Researcher: The site on this Burkholderia ubonensis protein, annotated as containing a ribosomal protein L7/L12 C-terminal domain, mixes hydrophobic side chains with charged and polar ones across a mostly helical surface. How can a nanobody cover the former without cutting the latter off from water and leaving them unpaired?

The target: MRALRRYTDCFNHNRTQIMEKMTSEQRRARILELQTELNRLRAEELIELGTEVDYKLVMSECRELVQKGDRVKAVNHYRLKTGSGLREAYDVMQQFA

The starting nanobody: QVQLQESGGGLVQTGGSLRLSCKASGRIFNKFSMAWSRQAPGKQREFVASIDFFGVGTYYSGSVKGRFTVSRDNAKETVYLQMNDLKPEDSAVYYCAAIPPGSAARSVSAVAYWGRGTQVTVSS

The predicted pose of the binder on its target:
Amino acid sequence: MRALRRYTDCFNHNRTQIMEKMTSEQRRARILELQTELNRLRAEELIELGTEVDYKLVMSECRELVQKGDRVKAVNHYRLKTGSGLREAYDVMQQFA
Amino acid sequence: QVQLQESGGGLVQTGGSLRLSCKASGRIFNKFSMAWSRQAPGKQREFVASIDFFGVGTYYSGSVKGRFTVSRDNAKETVYLQMNDLKPEDSAVYYCAAIPPGSAARSVSAVAYWGRGTQVTVSS
């Protein structure tokens, strides 16, 4: 009776300690996994809604606006068509001469 | 089903060059920004370079700017990373990544699909 109880306690302690602690590195890897899965689910949802952006057309339209000197309009047009944030749209338009 | 397959890794001496390729399968190549990231042992995965859907917007981390060039071939559904003037600190597993539209293309936290990785080792 006593020997069996001590044996069982040793097993439980080992398993509990293993299960209760993640290293900093393990935690960071897990965070990256979860971020990737979230981004994948969001991407699948956008594709399922059938809202596909014709990026070639949008960029052609934005290039024309930039060439006319209407860079602000180009940024706003890109944002409206792609759903992008302001900083991303600004960076994309900065690449046009 | 989206799959990204890297190739072109290997062993190279300091100052040498390598060209990595990433073949994308599925329907995402013409809709997604493509990126390269890398991870050395004991370090967090870090952004290296990205290229937008049009091949016009390219972005680089400070540690590789001027030495690495990202490009894409839409007909082959392939993104490339040309790595010149390689240094021992460039040694890592290099991962191809796909980032959905509307997300920041310069962050590993925005990636929706990862490749399996290819090892690059730069010897002294």
């Amino acid at each position: 009776m006593r020997a069996l109880r001590r044996y069982t306690d040793c097993f439980n302690h080992n398993r509990t300690q293993i299960m209760e602690k993640m290293t900093s590195e393990q935690r960071r890897a897990r965070i990256l996994e979860l971020q990737t899965e979230l981004n994948r689910l969001r991407a699948e949802e956008l594709i399922e809604l059938g809202t596909e952006v014709d990026y070639k057309l949008v960029m052609s339209e934005c290039r024309e606006l930039v060439q006319k000197g209407d860079r602000v309009k180009a940024v706003n047009h890109y944002r409206l068509k792609t759903g992008s944030g302001l900083r991303e749209a600004y960076d994309v338009m900065q690449q046009f001469a | 089903q989206v799959q990204l397959q890297e190739s072109g890794g290997g062993l190279v001496q300091t100052g040498g060059s390598l060209r990595l390729s990433c073949k994308a399968s599925g329907r995402i190549f013409n809709k997604f920004s493509m990126a390269w990231s890398r991870q050395a042992p004991g370090k967090q995965r870090e952004f290296v370079a990205s290229i937008d859907f049009f091949g016009v917007g390219t972005y680089y981390s400070g540690s590789v700017k001027g030495r690495f060039t990202v490009s894409r071939d839409n007909a082959k559904e392939t993104v490339y990373l040309q790595m010149n003037d390689l240094k021992p600190e460039d040694s890592a597993v290099y991962y191809c990544a796909a980032i959905p539209p509307g997300s920041a293309a310069r962050s590993v936290s925005a990636v929706a699909y990862w490749g399996r990785g290819t090892q690059v080792t730069v010897s002294s």

Modeller: That depends on which side chain sits where. The structures and binding effects here are model predictions, and experiments might show otherwise. Numbering is sequential along each chain, with no antibody scheme. Initially, the nanobody's CDR3 and framework lie along the target helix bearing Leu32, Asn39 and Ala43, while CDR2 meets the target's Tyr55, Lys56 and Met59.

Researcher: What does the nanobody variant F54P/G57V/P100L do?

Modeller: It is predicted to improve binding and becomes the current lead. In CDR3, Pro100 touched the target's Ala43, whereas Leu100 also reaches Asn39 and Arg42. In CDR2, Val57 meets the target's Asp91 and Val92, which glycine did not, and Pro54 rests against Tyr55 instead of Lys56 and Met59. Added nonpolar contact plausibly helps, but the pose shifts too, so no single mutation gets the credit.

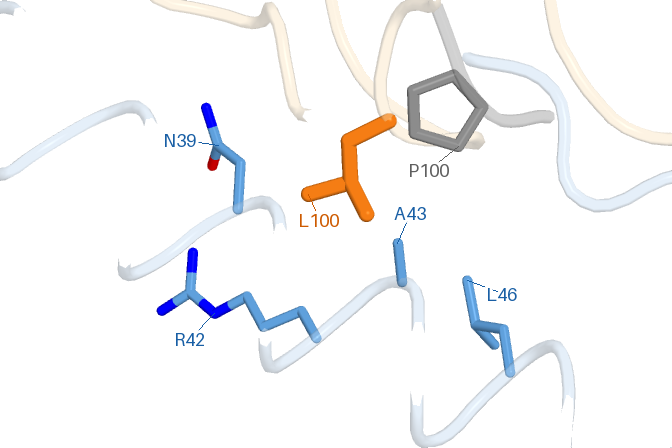
P100L beside the target's Asn39, Arg42, Ala43 and Leu46, with the old side chain gray, the new one orange and target residues blue. Throughout, dashed lines are the polar contacts of just the one model drawn; the description keeps to bonds found in a majority of the models.

Researcher: And L100N/V111Q/A112Q, all in CDR3?

Modeller: Predicted binding is greatly impaired. In the current lead, all three positions touch the target's Asn39, Val111 through a backbone hydrogen bond. Polar amides may suit this close fit poorly, but the variant has no reliable pose to inspect.

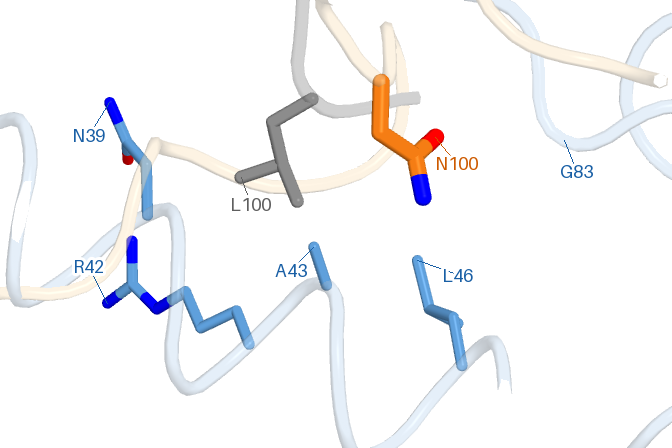
L100N overlaid on the earlier pose, near the target's Asn39, Arg42, Ala43 and Leu46.

Researcher: What about V57G/R106T?

Modeller: This pair is predicted to impair binding. Gly57 gives up valine's contact with the target's Asp91 and Val92. In CDR3, Thr106 loses arginine's salt bridge to the target's Glu88, though it also ends a like-charge encounter with Arg87. Either loss could matter.

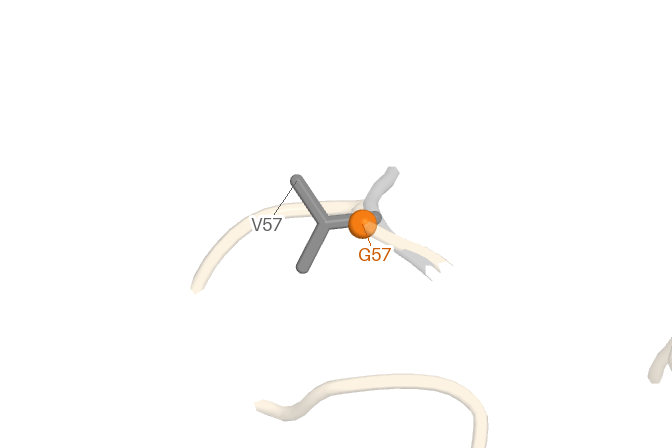
V57G, with the old binder overlaid on the new pose and no target residue close enough to draw.

Researcher: How does R27L/P54L fare?

Modeller: It is expected to impair binding. Arg27 in CDR1 lay against the target's Ile47, and leucine does not hold that contact. Leu54 meets the target's Met59 instead of Tyr55. The binder's Ile28 and Val56 also lose hydrophobic contacts, which a new salt bridge from Lys31 to the target's Glu52 apparently cannot offset.

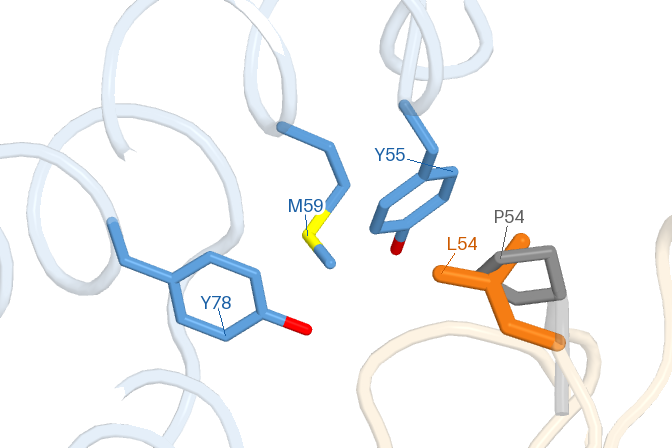
P54L near the target's Tyr55, Met59 and Tyr78.

Researcher: And F32L/R106T?

Modeller: Predicted binding is essentially unchanged, so the current lead stays. Leu32 in CDR1 loses phenylalanine's contact with the target's Ala43. Thr106 only grazes the target's Arg87 and drops the Glu88 salt bridge, while the binder's Ser33 gains a hydrogen bond to Glu88. This hints that the valine was the costlier loss in V57G/R106T.

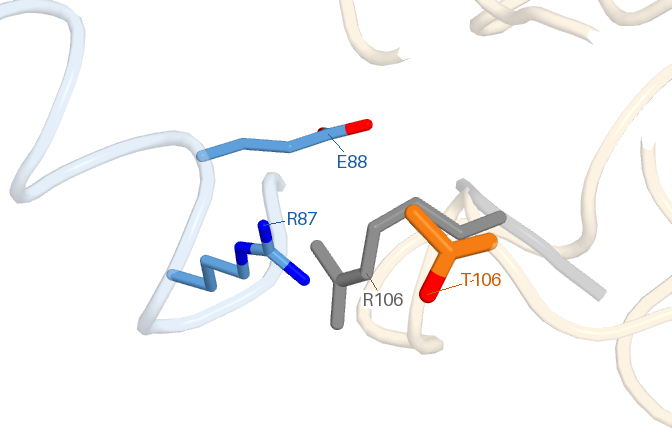
R106T near the target's Arg87 and Glu88.

Researcher: What happens with L100G alone?

Modeller: The model predicts impaired binding. Leucine spanned the target's Asn39, Arg42 and Ala43, while glycine hardly reaches Ala43. CDR1 also loses contact with the target's Ile47. I infer that leucine's bulk fills space against this helix and helps seat the neighbouring loops.

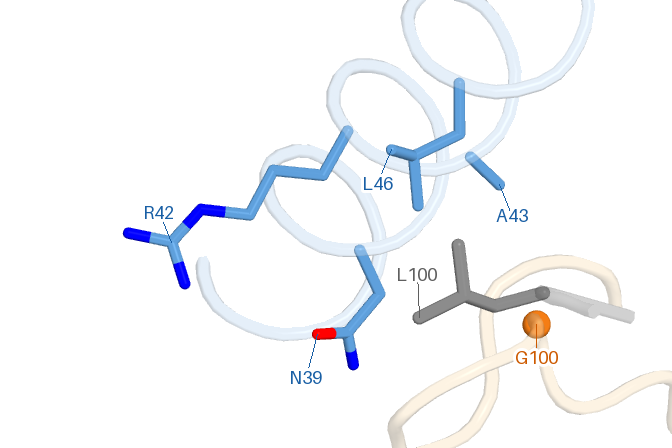
L100G beside the target's Asn39, Arg42, Ala43 and Leu46.

Researcher: What about R27L/A105Q?

Modeller: Together they are predicted to impair binding. Leu27 again lacks the contact with the target's Ile47. Ala105 in CDR3 sat against the target's Glu88 and made a backbone hydrogen bond to it, and glutamine keeps neither interaction. The pose shifts and CDR2 leaves the target's Tyr55, though either mutation could be responsible.

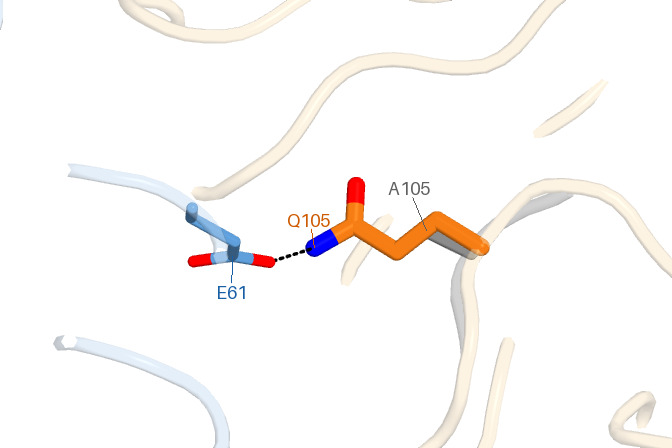
A105Q near the target's Glu61, with the old binder overlaid on the new pose.

Researcher: And R27E/Y59F/S103D?

Modeller: Binding is predicted to be impaired, and the pose is too uncertain to read. Phe59 in CDR2 lacks the hydroxyl with which tyrosine could hydrogen bond to the target's Asp91. Asp103 in CDR3 puts negative charge where serine skirted the target's Glu88, and Glu27 reverses the charge beside Ile47. Each is a plausible cost.

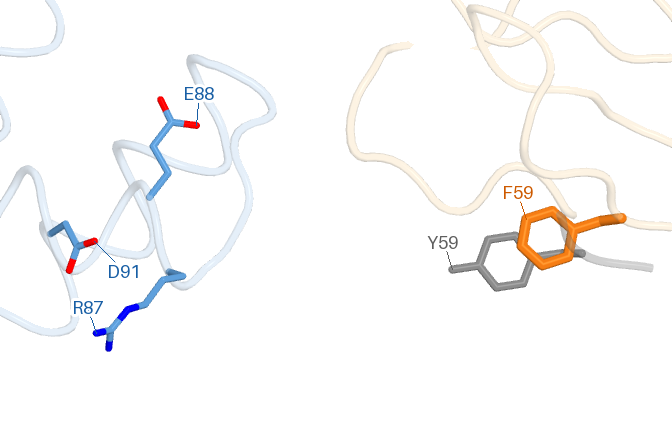
Y59F near the target's Arg87, Glu88 and Asp91.

Researcher: What does R27M do by itself?

Modeller: It is predicted to impair binding severely, leaving no dependable pose. Every variant replacing Arg27 has fared worse, and this one isolates the position. Its contact with the target's Ile47 does not explain so large an effect, since F32L/R106T lost that contact at no net cost.

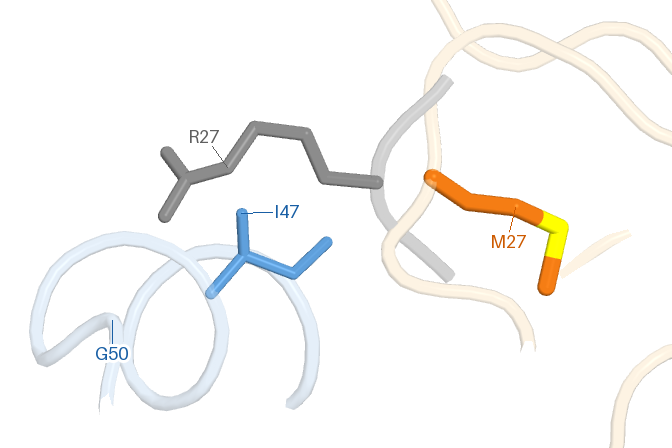
R27M overlaid on the earlier pose, near the target's Ile47 and Gly50.

Researcher: What about D52N in CDR2?

Modeller: This is predicted to improve binding, and it joins the current lead. Asp52 only brushed the target's Tyr78 and Val92, whereas Asn52 touches Glu88 and hydrogen bonds to it. A nearly identical shape now offers a donor in place of a negative charge, which probably suits the acidic neighbour. The gain comes despite the binder's Ala105 losing its own bond to that glutamate.

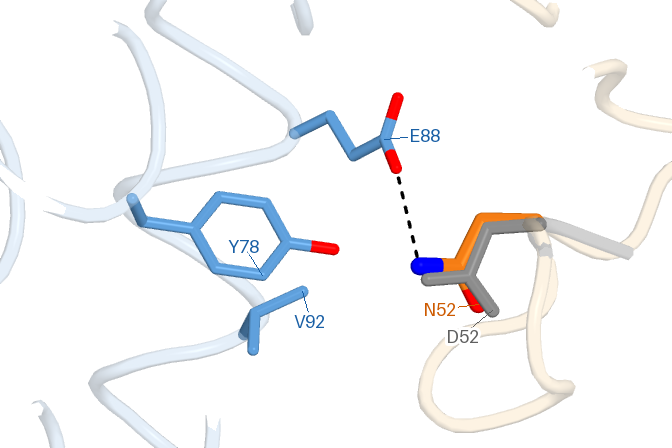
D52N among the target's Tyr78, Glu88 and Val92.

Researcher: And Y59S/G102K?

Modeller: The prediction is impaired binding. Ser59 loses tyrosine's hydrogen bond and packing with the target's Asp91, and the binder's Val57 lets go of that residue too. In CDR3, Lys102 meets the target's Thr82 and Gly83, where glycine skimmed the loop from Gly83 to Gly85. The shorter reach at position 59 may be the cost, but the effects are not separated.

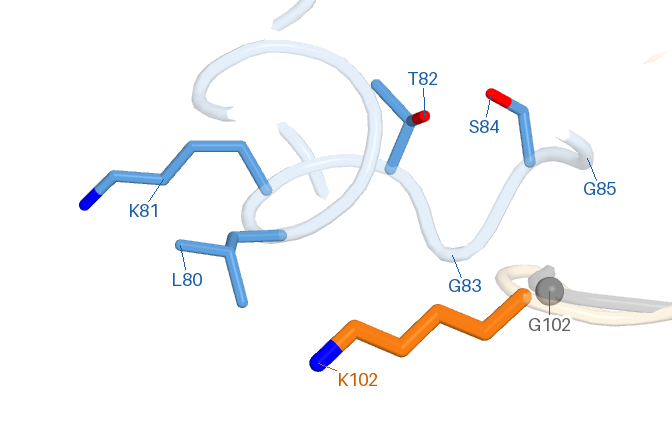
G102K beside the target's stretch from Leu80 to Gly85.

Researcher: How about Y113L in CDR3?

Modeller: Leucine there is expected to impair binding. Tyr113 lay against the target's Arg40 and Ala43, and Leu113 holds neither. The framework's Gln44 and Arg45 lose contact with the target's Arg28 and Leu32, and Trp114 loses its hydrogen bond to the target's Thr36. The broad ring may steady this whole edge of the interface.

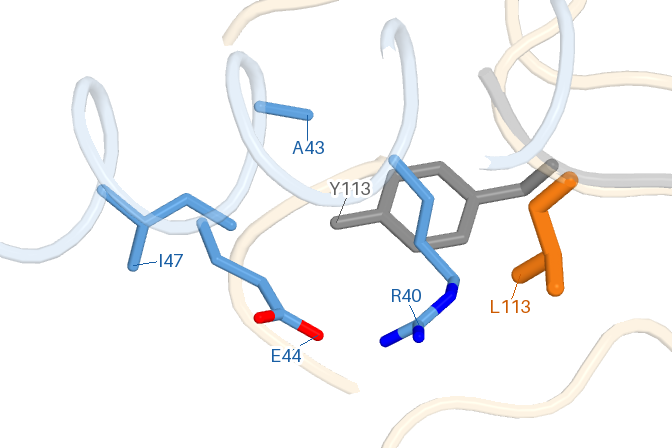
Y113L near the target's Arg40, Ala43, Glu44 and Ile47.

Researcher: And V111P?

Modeller: It makes no appreciable difference to predicted binding and is not kept. Pro111 retains valine's backbone hydrogen bond to the target's Asn39. Proline has no backbone NH, so the bond presumably uses the carbonyl, which both residues offer.

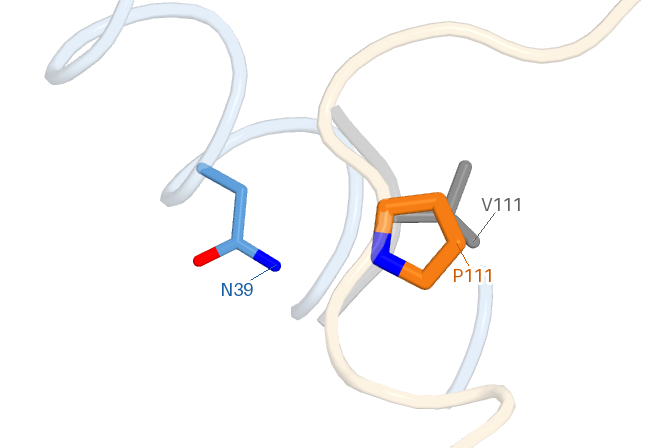
V111P beside the target's Asn39.

Researcher: What about its neighbour, A110S?

Modeller: Predicted binding stays about level, and the current lead is unchanged. Alanine and serine both make only glancing contact with the target's Asn39, so the hydroxyl seems to gain little.

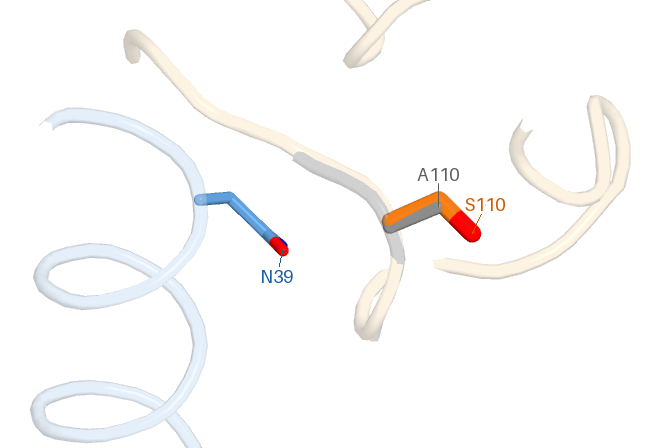
A110S beside the target's Asn39.

Researcher: What does K31R/S109L do?

Modeller: The pair is predicted to improve binding and is carried forward. In CDR1, Arg31 keeps lysine's hydrogen bond to the target's Thr51 backbone, adds one to the Thr82 backbone and touches Val53. In CDR3, Leu109 preserves serine's backbone bond to the target's Asn39 while reaching Leu32 and Gln35. Arginine's extra donors and leucine's nonpolar surface could both contribute.

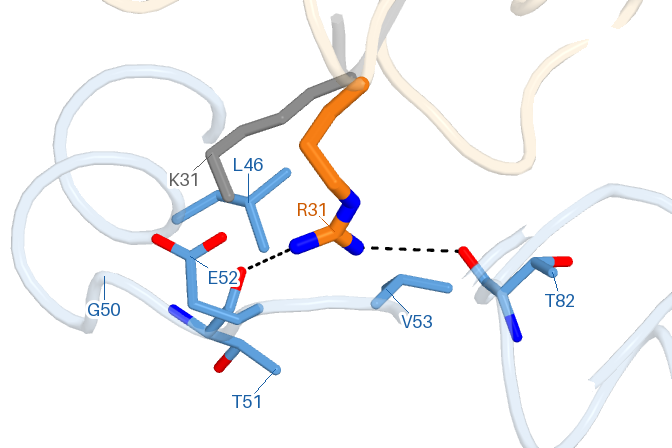
K31R near the target's Gly50, Thr51, Glu52, Val53 and Thr82.

Researcher: And F53I/R106T?

Modeller: Binding is predicted to improve, making this the current lead. In CDR2, Phe53 only skimmed the target's Tyr55, while the more compact Ile53 settles against it. Thr106 makes no lasting contact but removes a positive charge near the target's Arg87. Arg106 had already lost its salt bridge in the lead, so replacing it may cost less now. The binder's Arg31 and Val56 also gain contact with the target's Ile47 and Met59, respectively. Neither mutation is isolated.

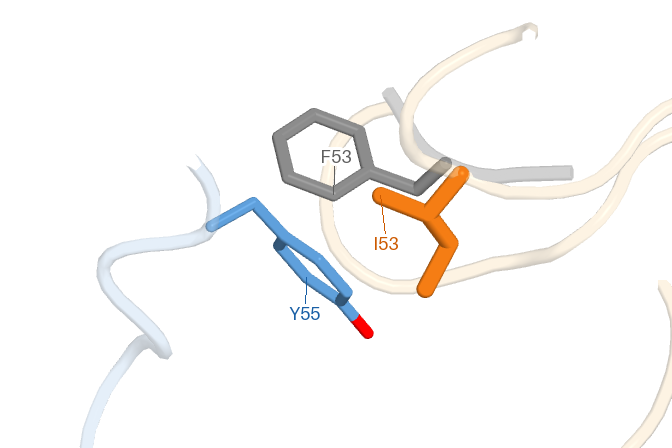
F53I beside the target's Tyr55.

Researcher: What does A110S do in this background?

Modeller: Predicted binding is again about the same, so alanine stays. Either residue just grazes the target's Asn39, and a new contact between the binder's Ile28 and the target's Ile47 brings no clear benefit.

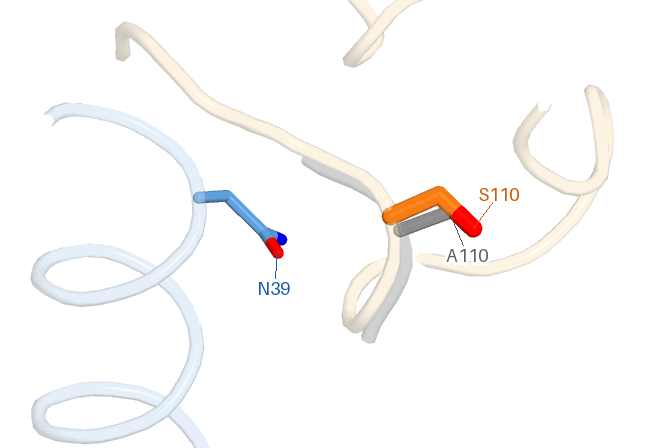
A110S next to the target's Asn39.

Researcher: Which design comes out best overall?

Modeller: The one carrying K31R/D52N/F53I/F54P/G57V/P100L/R106T/S109L. It is predicted to bind far better than the starting nanobody, and its interface is modelled with confidence.

Its sequence: QVQLQESGGGLVQTGGSLRLSCKASGRIFNRFSMAWSRQAPGKQREFVASINIPGVVTYYSGSVKGRFTVSRDNAKETVYLQMNDLKPEDSAVYYCAAILPGSAATSVLAVAYWGRGTQVTVSS

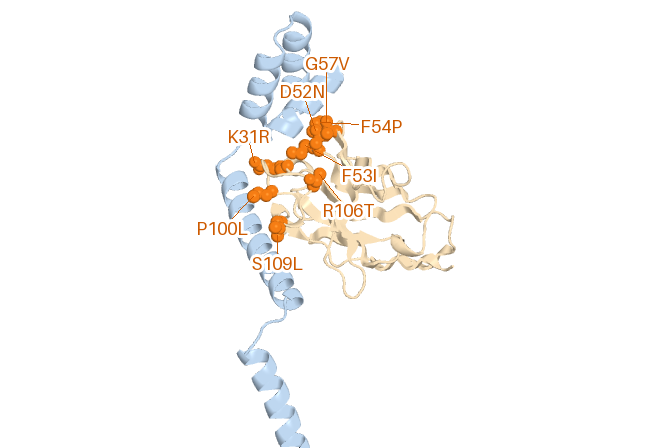
The whole final complex, with the target pale blue, the binder pale orange and side chains that differ from the start as orange spheres.

Researcher: So what does this target want from a binder?

Modeller: Along the target helix from Leu32 to Ile47, the predictions favor substantial nonpolar or aromatic side chains: the binder's Leu100 against Asn39, Arg42 and Ala43, Tyr113 against Arg40, and Leu109 near Leu32. The target's Asn39 takes backbone hydrogen bonds from binder positions 109 and 111, and Thr36 bonds to the framework's Trp114.

In CDR2, they favor compact hydrophobic residues, with Ile53 and Pro54 at the target's Tyr55 and Val56 and Val57 at its Val92. The target's Glu88 and Asp91 suit neutral donors, the binder's Asn52 and Tyr59. In CDR1, they favor keeping Arg27 and having Arg31 to bond with the target backbone around Ile47 and Gly50. Support is firmest at binder positions 27, 52, 100 and 113, where single mutations isolate the effect.

The predictions argue against replacing Arg27, shrinking Leu100 or Tyr113, and putting an acid at position 52. More tentatively, they disfavor stripping the side chains at 57 and 59, crowding polar amides around the target's Asn39, and leaving an unpaired positive charge beside its Arg87.